Client: What are the two sequences?

Consultant: The target is a DUF4166 domain-containing protein from Halobacteria: MNSVFERALGPAYADLHPAIQERYALTSTDNRRCVGHGQMRSIKRNRLALPVLWAGTNRNLLFPETGTDVPFQVRTVPFDENGVESVAYIRWFDVGPGRRFDAYMQYDEERDCIVDVLGTYRTLHTELRLTATSTGALHIETGDQWFVYGHRSIAIPKPLRADVNVTERYDDDRDRFEIAVAISNPLVGFVFGYDGWFTVEYEESPGLRSEDAPANVGDLR

The starting design is a helical minibinder of 86 residues: GEEEIEKINKKLAKKLKKVRKRMDKKAKKKYGDDKRKRAVFYAGLYIKYAMEGAEYPKSPDVYMDNADSFSVSVIELMQEAEEEAQ

Predicted complex (target, then binder):
Amino acid sequence: MNSVFERALGPAYADLHPAIQERYALTSTDNRRCVGHGQMRSIKRNRLALPVLWAGTNRNLLFPETGTDVPFQVRTVPFDENGVESVAYIRWFDVGPGRRFDAYMQYDEERDCIVDVLGTYRTLHTELRLTATSTGALHIETGDQWFVYGHRSIAIPKPLRADVNVTERYDDDRDRFEIAVAISNPLVGFVFGYDGWFTVEYEESPGLRSEDAPANVGDLR
Amino acid sequence: GEEEIEKINKKLAKKLKKVRKRMDKKAKKKYGDDKRKRAVFYAGLYIKYAMEGAEYPKSPDVYMDNADSFSVSVIELMQEAEEEAQ
């Protein structure tokens, strides 16, 4: 019944713009996904962060390429993972060889927030705190972050955390979504960010497909 | 079995110690007295080895210990940079 995002926002979900409510209300039983197409007006990064960004390129995380008016796609795919309501949030950017930025989200009852699982091997975990702004935009901030090693988890020290801020709003005049993402860190300040627009379509989706998962991630050793 | 894994871990730990020495020389040569840039260099190594430990679960403790040593270096260099700025 309730999506991962409805659970995270609780009563505040109703304060979101109706188009955002529709986009984020999808559940694994809706047999639908949301596919967005558009452009990122700007993709920027801090040159000081290049070693970290380079480390992410093989894992469908951040990337060092920048650009303007970059073709962009985002897929929001609800699915059931062993009885747990889940959402895959898969971004694609037409820079370099074509870059992905993959995330998998579930509501964590003990933490009372969404836990976002990032990267090809689902190793980076981060808390997401969602709010609805006074203008009906969705705002997302990160909390604690950790790596998962099989049965173990290792907290990321605060100086090494990625402080992520996302704002998604709906522009009624242009009839499209607007998104801005800014990632910073106490060590370097601004790390990586993008902003732009996209429009969405809803299509039948009985869950995850093979193209939703990262390809060729196998034998990294 | 368990002895084979320990043998692999010892070999990997020696390899990572050699990598650490090489990376220390590289950081000093390339960045010198720039503590912030050296800290960023080690932050990249922290992430690399933390992610490799999660991706190759045969030796997670060795990768975790290695990653943690880089995180300590990041913290120390940032503290030094702050002290130098005062």

Client: And the site?

Consultant: The binder's second and third helices face a largely hydrophobic target surface. It includes V52 and L160 in helices, F147, Y149 and I154 in strands, and L187 in a loop, with R59 and R152 supplying positive charge. All the structures and outcomes here come from a structural model, so they are plausible but untested predictions.

Client: How does the binder fare with K48->L, A50->E and M78->Y?

Consultant: It is a much poorer predicted binder, with no reliable pose. Binder A50 originally rests on target F147, and M78 on target L187, while K48 has no steady partner. Putting a charge beside the F147 ring may be costly, though three simultaneous swaps obscure the cause.

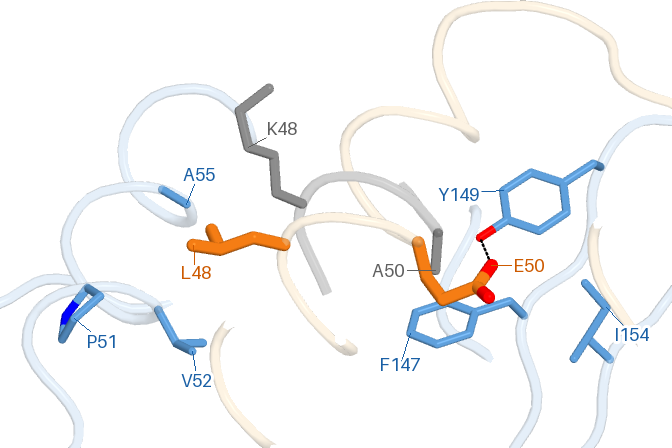
A50->E and K48->L near target V52, A55, F147 and Y149, with old side chains gray, new ones orange and target residues blue. Only one of the repeated predictions is pictured each time, with dashes for its possible hydrogen bonds; a bond that most other predictions lack is treated as absent in the text.

Client: What about R36->K with Y46->K?

Consultant: The predicted effect is strongly negative, and the binder's placement becomes uncertain. Its R36 had hydrogen-bonded to the backbone of target L187, and its Y46 lay against target F147 and L160. Lysine is probably a poor substitute for a ring on that greasy surface.

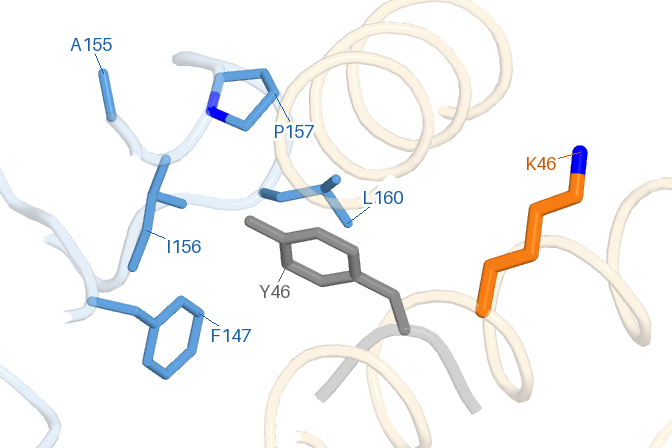
Y46->K near target F147 and L160, with the variant overlaid on the earlier pose.

Client: And A54->E with V74->E?

Consultant: This variant is predicted to weaken binding sharply, leaving no dependable pose. Binder A54 sits against target T123, and V74 against target L160 and L187. Either glutamate could be paying the price of burying a charge.

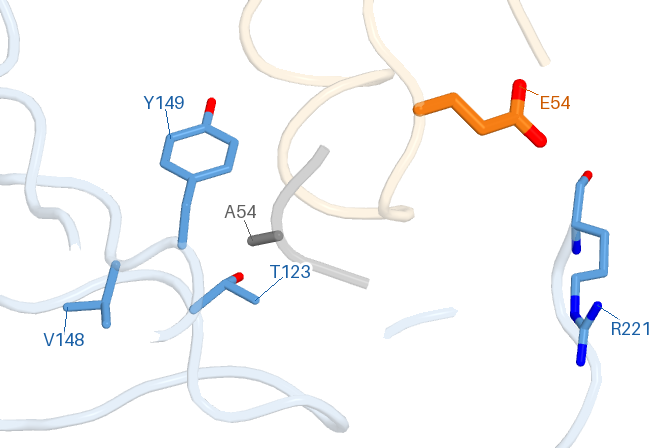
A54->E near target T123 and Y149, with the variant overlaid on the earlier pose.

Client: What do R36->L, Y56->N and M64->Q do?

Consultant: The modelled interface deteriorates badly, and no clear arrangement emerges. Leucine lacks the hydrogen-bonding groups of binder R36, and glutamine is more polar than M64, which leans on target R152 and I154. Binder Y56 has no lasting target contact. The damage cannot be assigned to one swap.

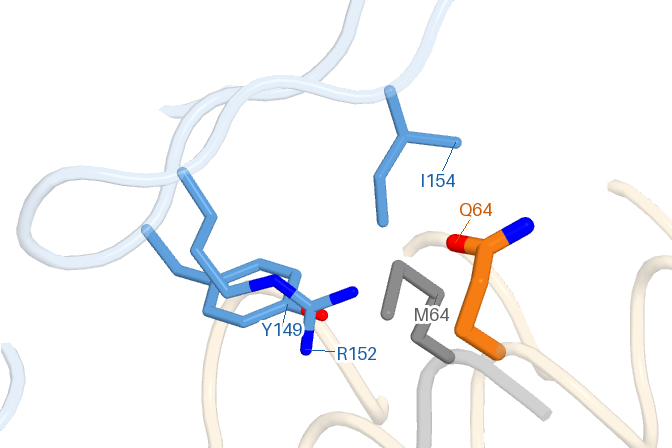
M64->Q beside target Y149, R152 and I154.

Client: How about G44->A and A50->M?

Consultant: That gives a better predicted binder, which becomes the parent sequence, the base for further swaps. Binder M50 keeps alanine's contact with target F147 and reaches I154 too, suggesting room for a long nonpolar chain. Binder G44 only grazes target V52. Alanine grazes P51 as well, and may steady the helix.

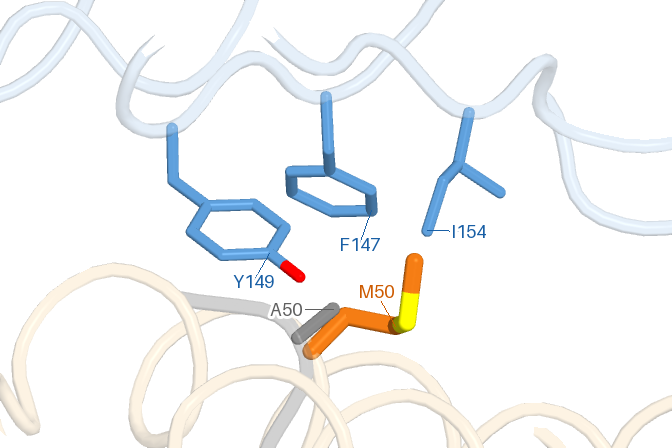
A50->M among target F147, Y149 and I154.

Client: Then A43->L with M64->I?

Consultant: The modelled interface improves, so both swaps carry forward. Binder A43 hardly reaches target L160 and L187, whereas leucine settles against V52 and L160, apparently filling a hydrophobic gap. Binder I64 meets target Y149 and I154, just as methionine does in the parent sequence. Elsewhere, binder V40 and A44 gain packing on target P51 and V52 respectively, while E55 loses it on target R59, and V74 on target L187.

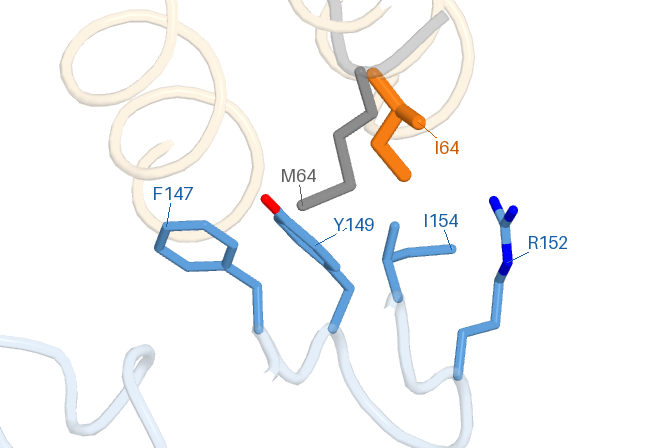
M64->I near target F147, Y149, R152 and I154.

Client: What happens with L43->P, P60->I and E82->L?

Consultant: The combination is computed to be highly unfavorable, with no trustworthy pose. Proline removes the leucine lying against target V52 and L160 and tends to break helices, making it the likeliest cause. Binder P60 only brushes target Y149, and E82 has no regular partner.

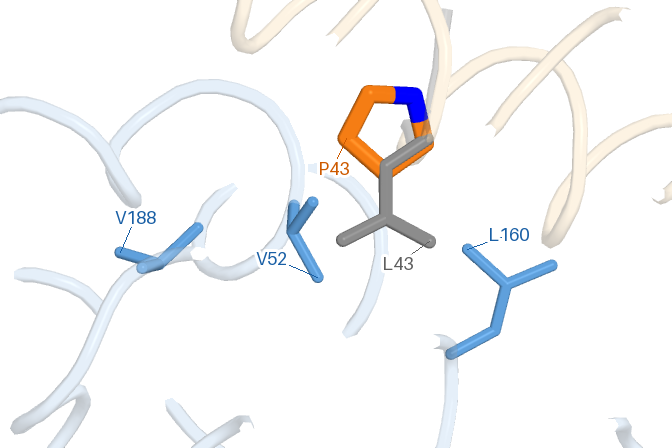
L43->P near target V52, L160 and V188.

Client: And Y46->I with P60->L?

Consultant: These swaps are predicted to weaken binding greatly, and the pose is again unresolved. Isoleucine is hydrophobic but may not span target F147 and L160 as tyrosine does. However, both variants with a branched hydrophobic residue at binder position 60 fare badly, so that swap could also be responsible.

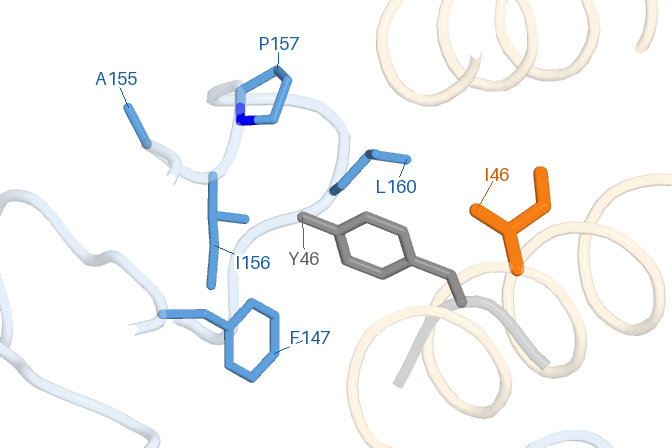
Y46->I near target F147, P157 and L160.

Client: What of R36->V and Y56->W?

Consultant: Predicted binding is about the same, and the parent sequence stays. Binder R36 rests on target L48, while valine only skims target L48 and L187. Binder W56 finds target R221, where tyrosine had no steady contact. A loss and a gain may cancel, or both may be minor.

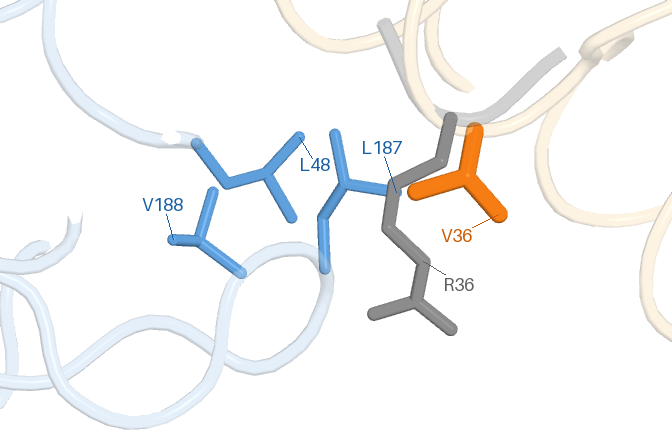
R36->V near target L48, L187 and V188.

Client: And D61->E plus M78->W?

Consultant: The predicted effect is neutral, so neither is kept. Binder D61 forms a salt bridge with target R152, but the longer glutamate makes only glancing contact. Binder W78 covers target V188 as well as methionine's partner, L187, which possibly compensates.

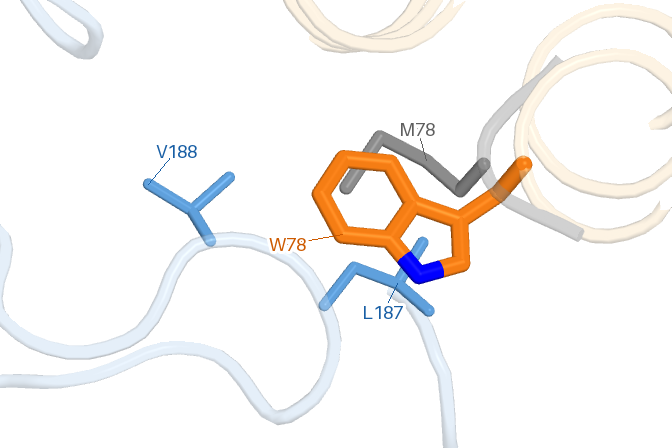
M78->W beside target L187 and V188.

Client: What does G53->A do alone?

Consultant: It is predicted to strengthen binding and joins the parent sequence. Glycine scarcely touches target Y149, while alanine packs against it. As the only swap, it gets the credit, probably because its methyl group both fills a small space and favors the helix.

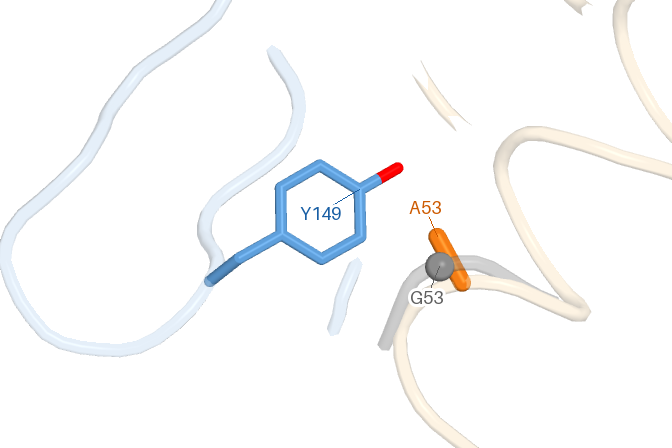
G53->A beside target Y149.

Client: How about K48->Y with A81->M?

Consultant: The predicted effect is positive, and both are retained. Binder K48 brushes target A55 and R59, but tyrosine has no steady target contact. Binder M81 just reaches target L187, where alanine had no partner. Such faint contacts do not explain the gain.

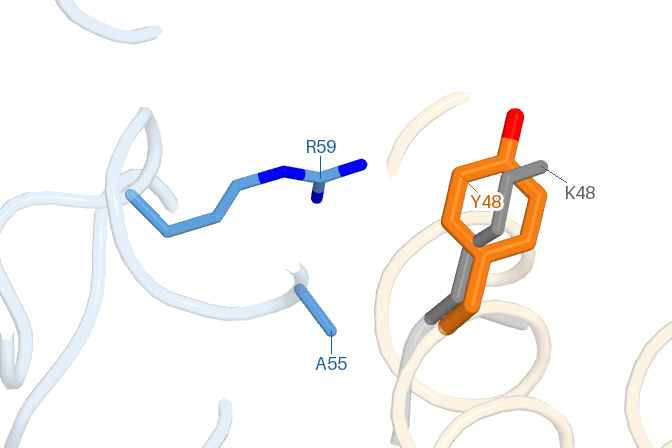
K48->Y near target A55 and R59.

Client: And A39->W with A54->I?

Consultant: The result is a far poorer predicted binder. Binder W39 still meets target L187, and I54 still meets target Y121, T123 and Y149. Yet binder R36 loses its hydrogen bond to the L187 backbone, and V40 and L43 lose their packing on that residue. Extra bulk at either position may push neighbors off the target.

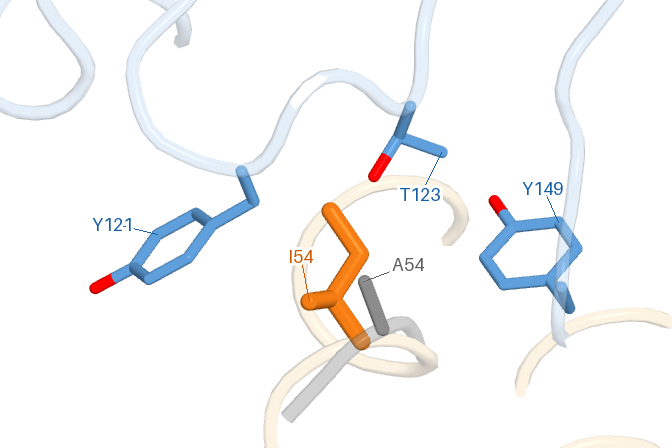
A54->I among target Y121, T123 and Y149.

Client: What about I8->E and K37->Q?

Consultant: The modelled interface is essentially unchanged, and the parent sequence stands. Binder position 8 has no steady target contact either way. K37 grazes target L48, and glutamine grazes P51 too, so both positions seem peripheral.

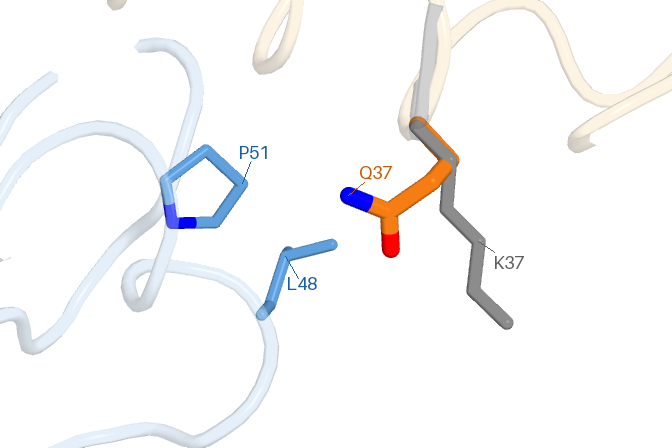
K37->Q near target L48 and P51.

Client: And P60->E, N66->I and V74->T?

Consultant: Together they are computed to be favorable, and all are adopted. Binder P60 has no steady contact by this point, whereas glutamate lies against target Y149 and forms a salt bridge with R152, a plausible source of the gain. Binder T74 keeps valine's contact with target L160, and position 66 remains without a partner. Binder I75 also picks up target P157, while I47 loses target V52.

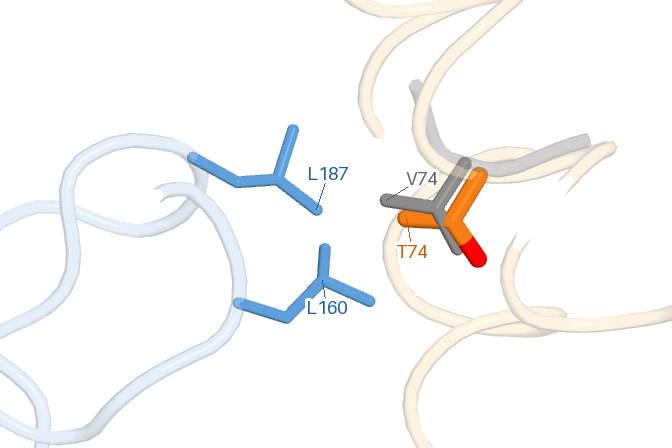
V74->T near target L160 and L187.

Client: Which design is best overall?

Consultant: That last variant, a far better predicted binder than the start, with a confidently modelled interface: GEEEIEKINKKLAKKLKKVRKRMDKKAKKKYGDDKRKRAVFYLALYIYYMMEAAEYPKSEDVYIDIADSFSVSTIELMQEMEEEAQ

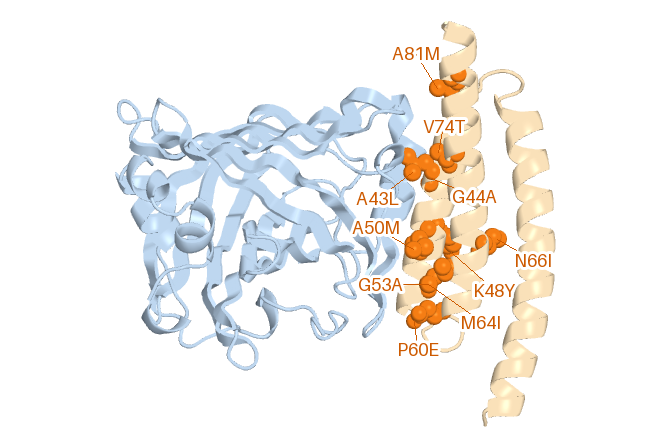
The final complex, with the target pale blue, the binder pale orange and side chains that differ from the start as orange spheres.

Client: So what does this target want from a binder?

Consultant: The predictions favor a hydrophobic center. Binder L43, Y46, M50 and I64 cover target V52, L160, F147, Y149 and I154, while V40 and M78 meet target L187, whose backbone hydrogen-bonds to binder R36. Alanine suits the seemingly tight binder positions 39, 44, 53 and 54, and position 74 accommodates valine or threonine. Acidic residues complete the interface, with binder E52 and E55 pairing with target R59, and E60 and D61 with target R152.

The predictions argue against charges at binder positions 46, 50, 54 and 74, proline at 43, bulk at 39 or 54, and replacing the ring at 46 or adding branched hydrophobic residues at 60. Each of those cautions comes from combined swaps, so the individual blame remains an inference.